The starting design is an antibody Fv modelled against a UPF0033 domain-containing protein from the TACK group.

Target sequence: MSSLKIYKELDLTSSSCAGPIGELSSVIDELRDGEAVKVILGDEATKKDITLWSKKKGLKIVQESQEGSKYVLLISK

Starting design: VH: EVQLVQSGAEVKKPGSSVKVSCKASGYTFTDYFIHWVRQAPGQGLEWIGEIHVAYDLTKYNQKFKDRATLTVDKSTSTAYMELSSLRSEDTAVYYCARADPFSSLGAMDVWGQGTLVTVSS VL: DIQMTQSPSSVSASVGDRVTITCKASQSVRNYLAWYQQKPGKSPKLLIYKGNNRASGVPSRFSDSGSGTDFTLTISSLQPEDFATYFCQQSWSYPFTFGGGTKVEIK

Here is the predicted structure of the unmutated complex.
Amino acid sequence: MSSLKIYKELDLTSSSCAGPIGELSSVIDELRDGEAVKVILGDEATKKDITLWSKKKGLKIVQESQEGSKYVLLISK
Amino acid sequence: EVQLVQSGAEVKKPGSSVKVSCKASGYTFTDYFIHWVRQAPGQGLEWIGEIHVAYDLTKYNQKFKDRATLTVDKSTSTAYMELSSLRSEDTAVYYCARADPFSSLGAMDVWGQGTLVTVSS
Amino acid sequence: DIQMTQSPSSVSASVGDRVTITCKASQSVRNYLAWYQQKPGKSPKLLIYKGNNRASGVPSRFSDSGSGTDFTLTISSLQPEDFATYFCQQSWSYPFTFGGGTKVEIK
Repeated sequence: MSSLKIYKELDLTSSSCAGPIGELSSVIDELRDGEAVKVILGDEATKKDITLWSKKKGLKIVQESQEGSKYVLLISK
Repeated sequence: EVQLVQSGAEVKKPGSSVKVSCKASGYTFTDYFIHWVRQAPGQGLEWIGEIHVAYDLTKYNQKFKDRATLTVDKSTSTAYMELSSLRSEDTAVYYCARADPFSSLGAMDVWGQGTLVTVSS
Repeated sequence: DIQMTQSPSSVSASVGDRVTITCKASQSVRNYLAWYQQKPGKSPKLLIYKGNNRASGVPSRFSDSGSGTDFTLTISSLQPEDFATYFCQQSWSYPFTFGGGTKVEIK
């Protein structure tokens, strides 16, 4: 969906692996169809954790990319 | 009953290494992080690092990165912390603790009983 | 590293007293804050995590308030079993860091 609206951008490159899950949990109920959360992560281990958590929550990783050492995910309902 | 049971106390000389074990029981070992935390006499708690058991992925406090090694043996549900090049200031009680990656936000809900490591010249 | 500063370092109190312990972070840890109780010779025990969530079996007299950088653990009516040292811990940023501890002792 190239027309997804970014509801919120979370720069979590400095957080522990707990940060992305905690922050996504806090916005999950606010997210609407056609919206995504942009999440920026600092390492691959954290990306793997978010991917597993998203699957368990029934969320979709619509797009993922890598910019240098940063991992970028777009996550929707 | 969820338990983390650690190996017994050790006395070590400066420059040597120690490897502390932490055997998990009563839960699915691969569903949790294992953290290692130490406490020197009369001091507070100091985080050494964590290992994500399912992926065998580690993060270390930079202070310990060159000397600490965290590993797991999934077949025995046992975590290990090895600390090399020991100094007298490494004298402490070493704890393992688990954390749920999804619900606890990094809080450690079950702790081992601790392993006293004494480094004396 | 995020520095966690606890105060006071110790407090003398009587059974039934209300005890408050503060924990200040050098930068925001949002609600990624946990409290632990430790008795002499024992491992730490989780009391509160993720803001004001009590761990299983923890009495309702224990509560937390705050977010961001300033947090307070409150014991509303101190019981004999509550004489211990209390630590805060942040899990927002690596490395995880603990406060220096607050010893609660009998007056």

Every structure and binding outcome here is computed, not measured. Heavy- and light-chain residues carry the prefixes H: and L:, target residues have none, and numbering runs sequentially along each chain.

The light chain's CDR-L3 lies along the target's S14–C17 loop, while L:R30 and L:Y32 meet the following helix around E23. On the heavy chain, H:K59 forms a salt bridge with D43, H:H52 hydrogen-bonds to D49, and H:F102 rests against I21, L52, W53 and K56. Each candidate makes one substitution in the parent sequence, the best design so far.

## Candidate 1

H:Y55, in CDR-H2, grazes K48, D49 and L52. Where does H:Y55E stand relative to the parent sequence?

Result: Behind it in predicted binding. The glutamate cannot be placed reliably, so repulsion from D49 is only a possible explanation.

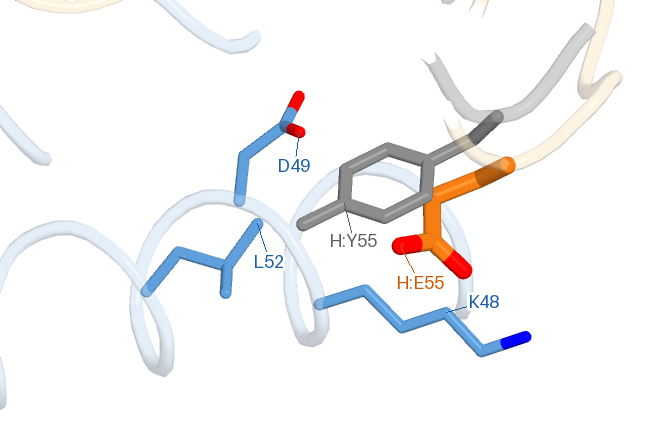
H:Y55E near K48, D49 and L52, with the old side chain gray, the new one orange and target residues blue. These views use one predicted model apiece and draw its polar contacts as dashes; the description keeps to bonds found in a majority of the models.

## Candidate 2

H:S104, in CDR-H3, makes no consistent target contact. Does H:S104G hold onto the target as well as before?

Result: Yes, and even better in the prediction, so it joins the parent sequence. Glycine has no consistent contact either, although L:Y94 now packs against C17. The loop may settle more easily with a flexible residue here.

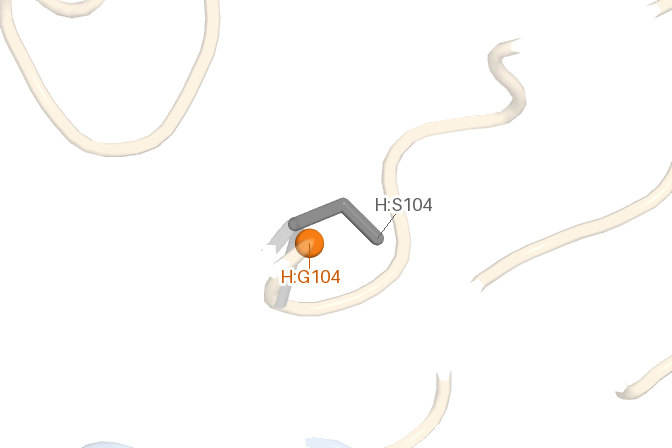
H:S104G, with no target residue close enough to draw.

## Candidate 3

L:Y94, in CDR-L3, lies against S16 and C17 and hydrogen-bonds to the C17 backbone. Does L:Y94K make a weaker binder?

Result: Yes, it is predicted to be far weaker. No reliable pose emerges, but a flexible, charged side chain is probably a poor replacement for the ring and its hydroxyl.

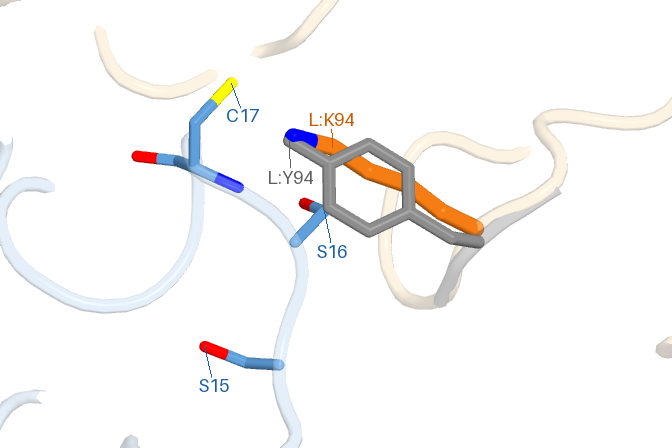
L:Y94K laid onto the earlier pose, beside S15, S16 and C17.

## Candidate 4

L:Y32, in CDR-L1, covers A18, G19, G22 and E23, hydrogen-bonding to the E23 side chain and the backbones of G19 and E23. Is binding impaired by L:Y32I?

Result: Yes, predicted binding is impaired. Isoleucine only brushes A18 and G22, and contacts shift elsewhere, with L:Y94 losing its bond to C17. The likely cause is that isoleucine lacks tyrosine's reach and hydroxyl.

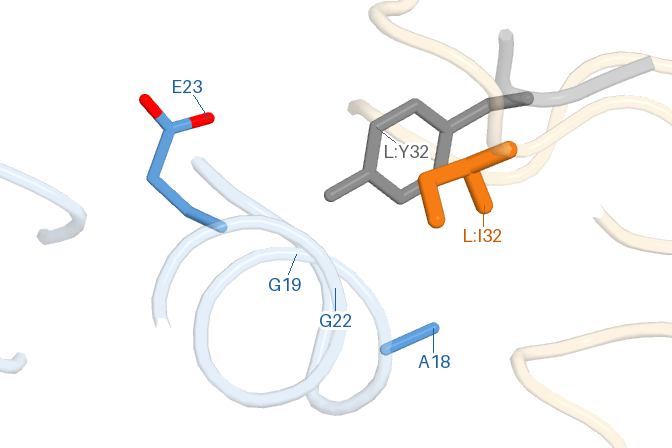
L:Y32I beside A18, G19, G22 and E23.

## Candidate 5

H:L105, in CDR-H3, rests on G22. How does H:L105R affect affinity?

Result: Computed affinity decreases sharply. Arginine's placement is uncertain; it may be too long, or its charge too costly to bury against this helix.

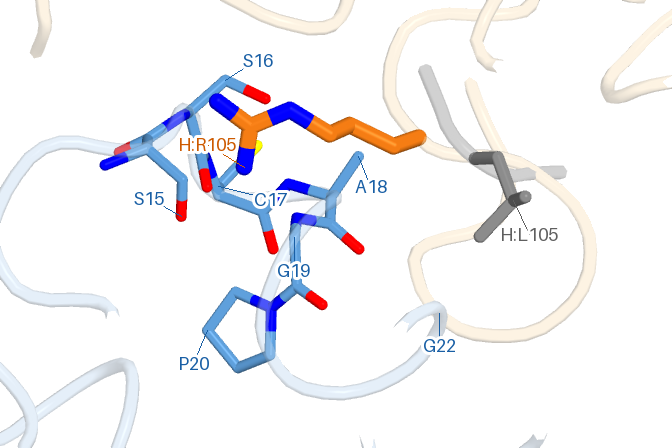
H:L105R laid onto the earlier pose, near S15–P20 and G22.

## Candidate 6

H:F33, in CDR-H1, packs against C17. Is H:F33E an improvement?

Result: No, a large predicted regression, with no dependable pose. Glutamate presumably gives up the ring's packing while bringing a negative charge near D49.

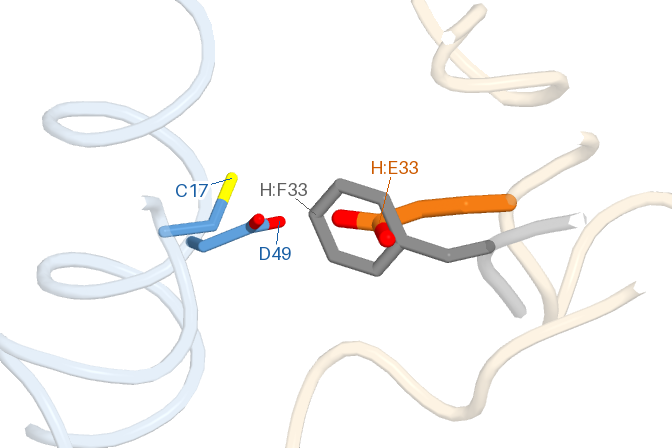
H:F33E with C17 and D49.

## Candidate 7

In the current parent sequence, H:Y55 leans on K48. Where does H:Y55D stand by comparison?

Result: Behind in modelled binding. Aspartate sits close to the like-charged D49, and although H:D31 gains a salt bridge to K56, H:F102 loses its packing with L52. Both acids fare poorly here, which suggests repulsion, loss of the ring, or both.

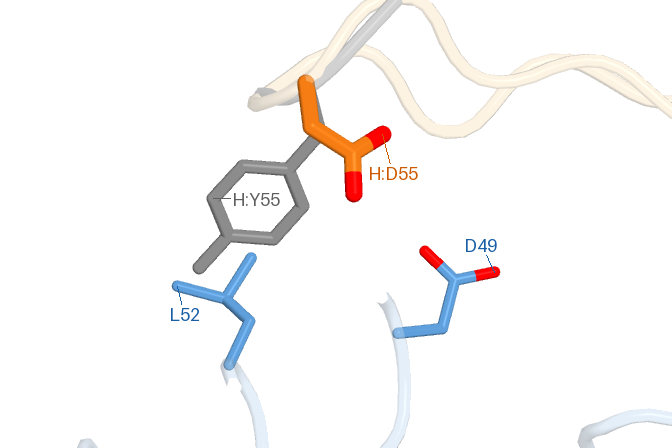
H:Y55D near D49 and L52, with the old binder laid onto the new pose.

## Candidate 8

H:F33 still rests against C17. Does H:F33Y hold onto the target as well?

Result: Yes, it is predicted to hold on better, and it is carried forward. Tyrosine keeps the C17 contact and adds a hydrogen bond to D49. Its hydroxyl probably suits the neighbouring acid at no cost to packing.

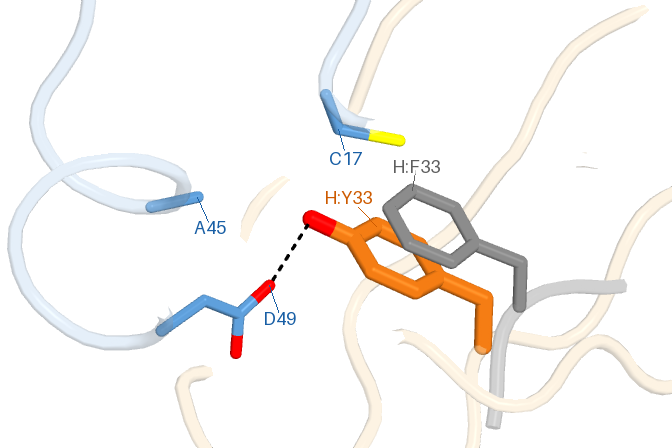
H:F33Y with C17, A45 and D49.

## Candidate 9

H:H52, in CDR-H2, touches A45 and D49 and hydrogen-bonds to the latter. Does H:H52Y weaken the binder?

Result: Yes, it is expected to bind more weakly. Tyrosine keeps both the packing and the bond with D49 but loses A45. The larger ring may fit this helix less well.

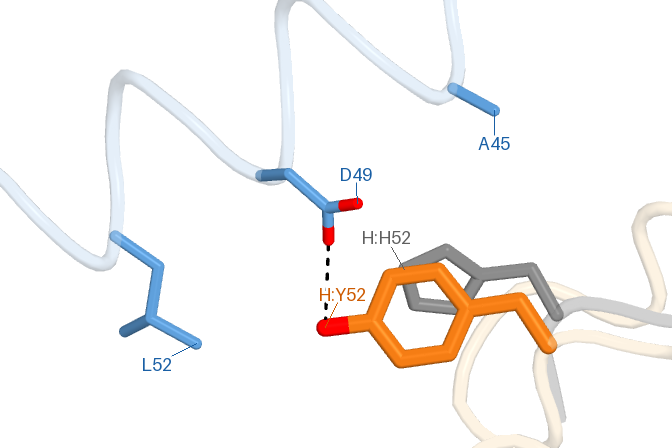
H:H52Y with A45, D49 and L52.

## Candidate 10

L:S91, in CDR-L3, hydrogen-bonds to S16 through its own backbone. Is binding impaired by L:S91Y?

Result: Yes, severely, according to the prediction. The backbone bond survives and tyrosine reaches A18, but packing is lost between H:L105 and G22 and between L:Y32 and E23. The added bulk seems to displace its neighbours.

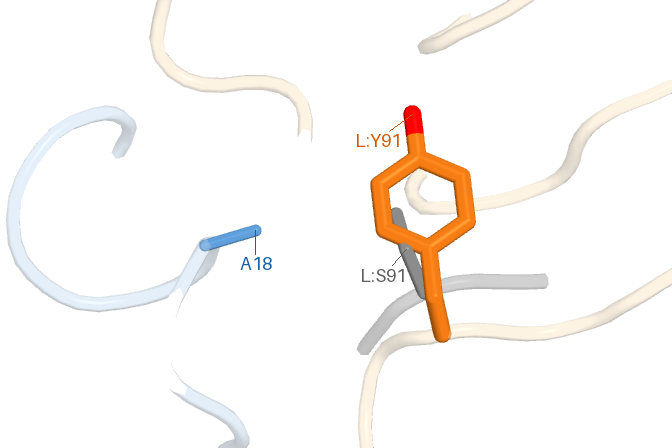
L:S91Y beside A18.

## Candidate 11

L:Y94 now packs against S16 and bonds to the C17 backbone. What does L:Y94S do to affinity?

Result: Predicted affinity decreases. Serine only skims S14 and S16. New hydrogen bonds form elsewhere to S14 and S15, but L:S91 loses its bond to S16 and L:F96 its packing there. Together with the lysine result, this suggests that tyrosine helps seat the target loop.

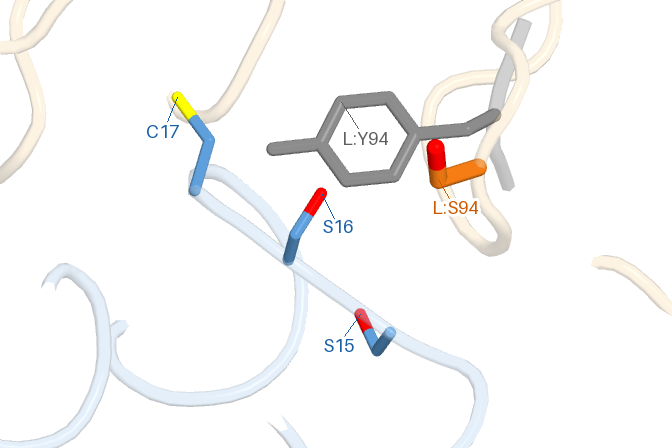
L:Y94S with S15, S16 and C17.

## Candidate 12

H:G106, in CDR-H3, makes only glancing contact with A18. Does H:G106Y improve binding?

Result: No, it is a computed regression. Tyrosine packs against C17 and A18, while H:L105 loses G22. As at L:S91, a large ring may crowd the space around A18 even as it makes contacts.

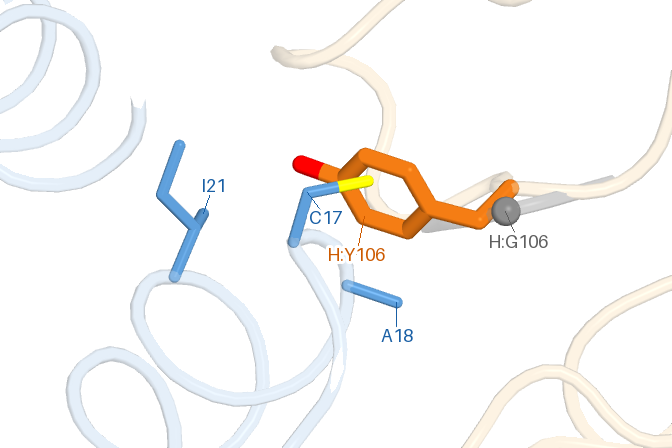
H:G106Y with C17, A18 and I21.

## Candidate 13

H:H52 contacts A45 and D49, with a hydrogen bond to D49. Where does H:H52F stand against the parent sequence?

Result: Far behind in predicted binding. Phenylalanine lies against D49 but cannot hydrogen-bond to it. Tyrosine keeps that bond and suffers less, so the carboxylate appears to need a polar partner.

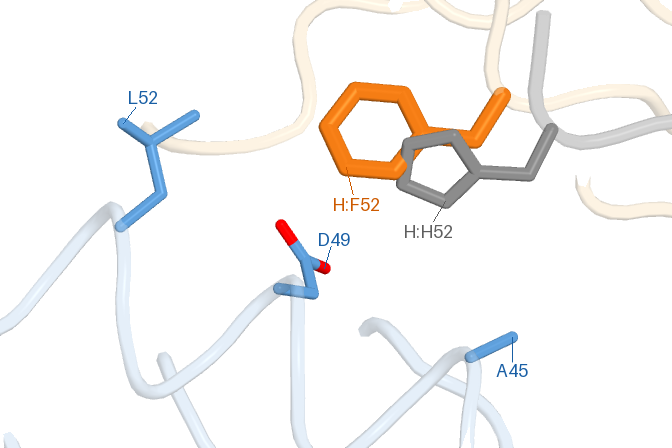
H:H52F with A45, D49 and L52.

## Candidate 14

H:L105 now sits against I21 and G22. Does H:L105T make a weaker binder?

Result: Not weaker; it is predicted to be far stronger and becomes the parent sequence. Threonine just grazes A18, and L:Y32 loses its bond to the G19 backbone, so the contacts do not explain the gain. A preference for less bulk would fit both this outcome and arginine's.

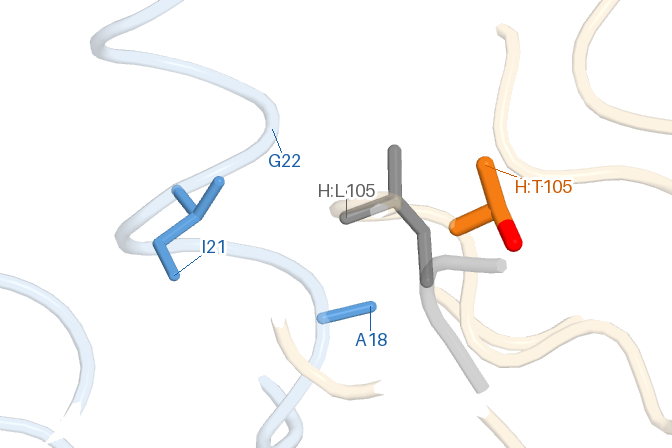
H:L105T with A18, I21 and G22.

## Candidate 15

L:W92, in CDR-L3, spans S15 and E23 and shares a backbone-to-backbone hydrogen bond with S16. Is binding impaired by L:W92Y?

Result: Yes, modelled binding is impaired. Tyrosine scarcely reaches S16, and L:R30 stops packing against E23, although H:E50 picks up C17. Tryptophan's broader ring probably bridges loop and helix better.

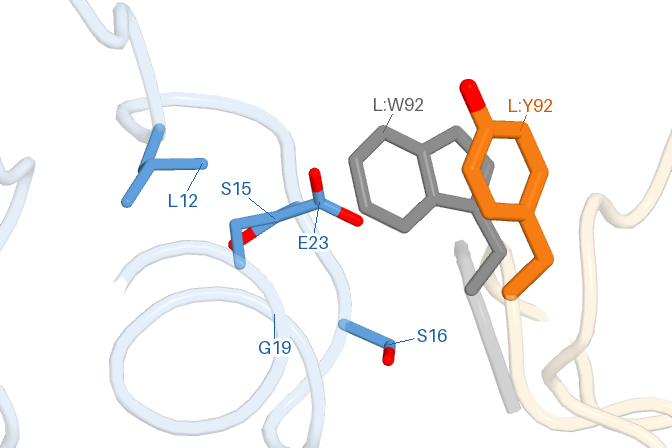
L:W92Y with L12, S15, S16, G19 and E23.

## Candidate 16

L:Y32 still covers A18, G19, G22 and E23, bonding to the side chain and backbone of E23. How does L:Y32L affect affinity?

Result: Predicted affinity falls steeply. Leucine retains only A18, and despite gains elsewhere, H:H52, H:Y55 and L:R30 all lose some packing. Like isoleucine, it apparently cannot replace a flat ring that also hydrogen-bonds.

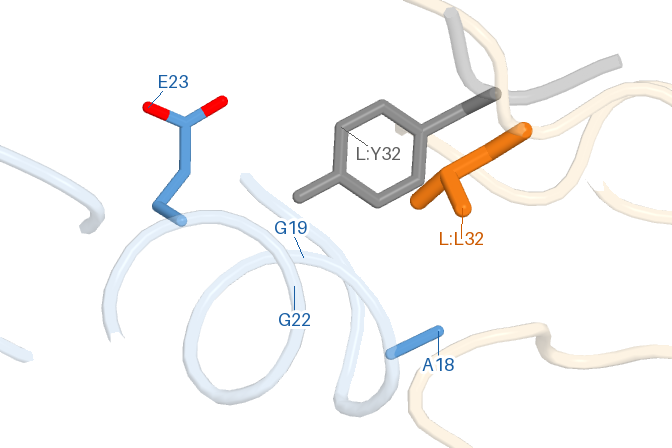
L:Y32L with A18, G19, G22 and E23.

## The final design

The best design combines H:S104G, H:F33Y and H:L105T. It has a confidently modelled interface and ranks far above the start in predicted binding.

Final sequence: VH: EVQLVQSGAEVKKPGSSVKVSCKASGYTFTDYYIHWVRQAPGQGLEWIGEIHVAYDLTKYNQKFKDRATLTVDKSTSTAYMELSSLRSEDTAVYYCARADPFSGTGAMDVWGQGTLVTVSS VL: DIQMTQSPSSVSASVGDRVTITCKASQSVRNYLAWYQQKPGKSPKLLIYKGNNRASGVPSRFSDSGSGTDFTLTISSLQPEDFATYFCQQSWSYPFTFGGGTKVEIK

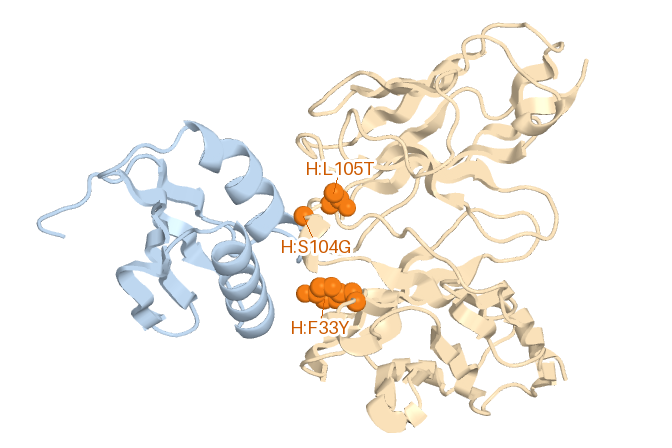
The final complex, with the target pale blue, the binder pale orange and side chains that differ from the start as orange spheres.

Along the target's S15–E23 stretch, the predictions favor aromatic residues that both pack and hydrogen-bond: L:Y32 against the helix, L:W92 between loop and helix, and L:Y94 on the loop. Around D49 they favor polar rings, with H:H52 bonding to the acid and H:Y33 resting on C17, though the H:Y33 bond to D49 is absent from the final model. H:Y55 covers A45 and K48. The packing of H:F102 and the salt bridges from H:K59 to D43 and L:R30 to E23 are also part of the final interface, but no candidate tests them.

In CDR-H3, the predictions favor small residues: H:G104, H:T105 and H:G106. They disfavor acids near D49, long positive side chains in place of L:Y94 or H:T105, extra rings crowding A18, and substitutions that remove the hydrogen bonds to E23 or D49.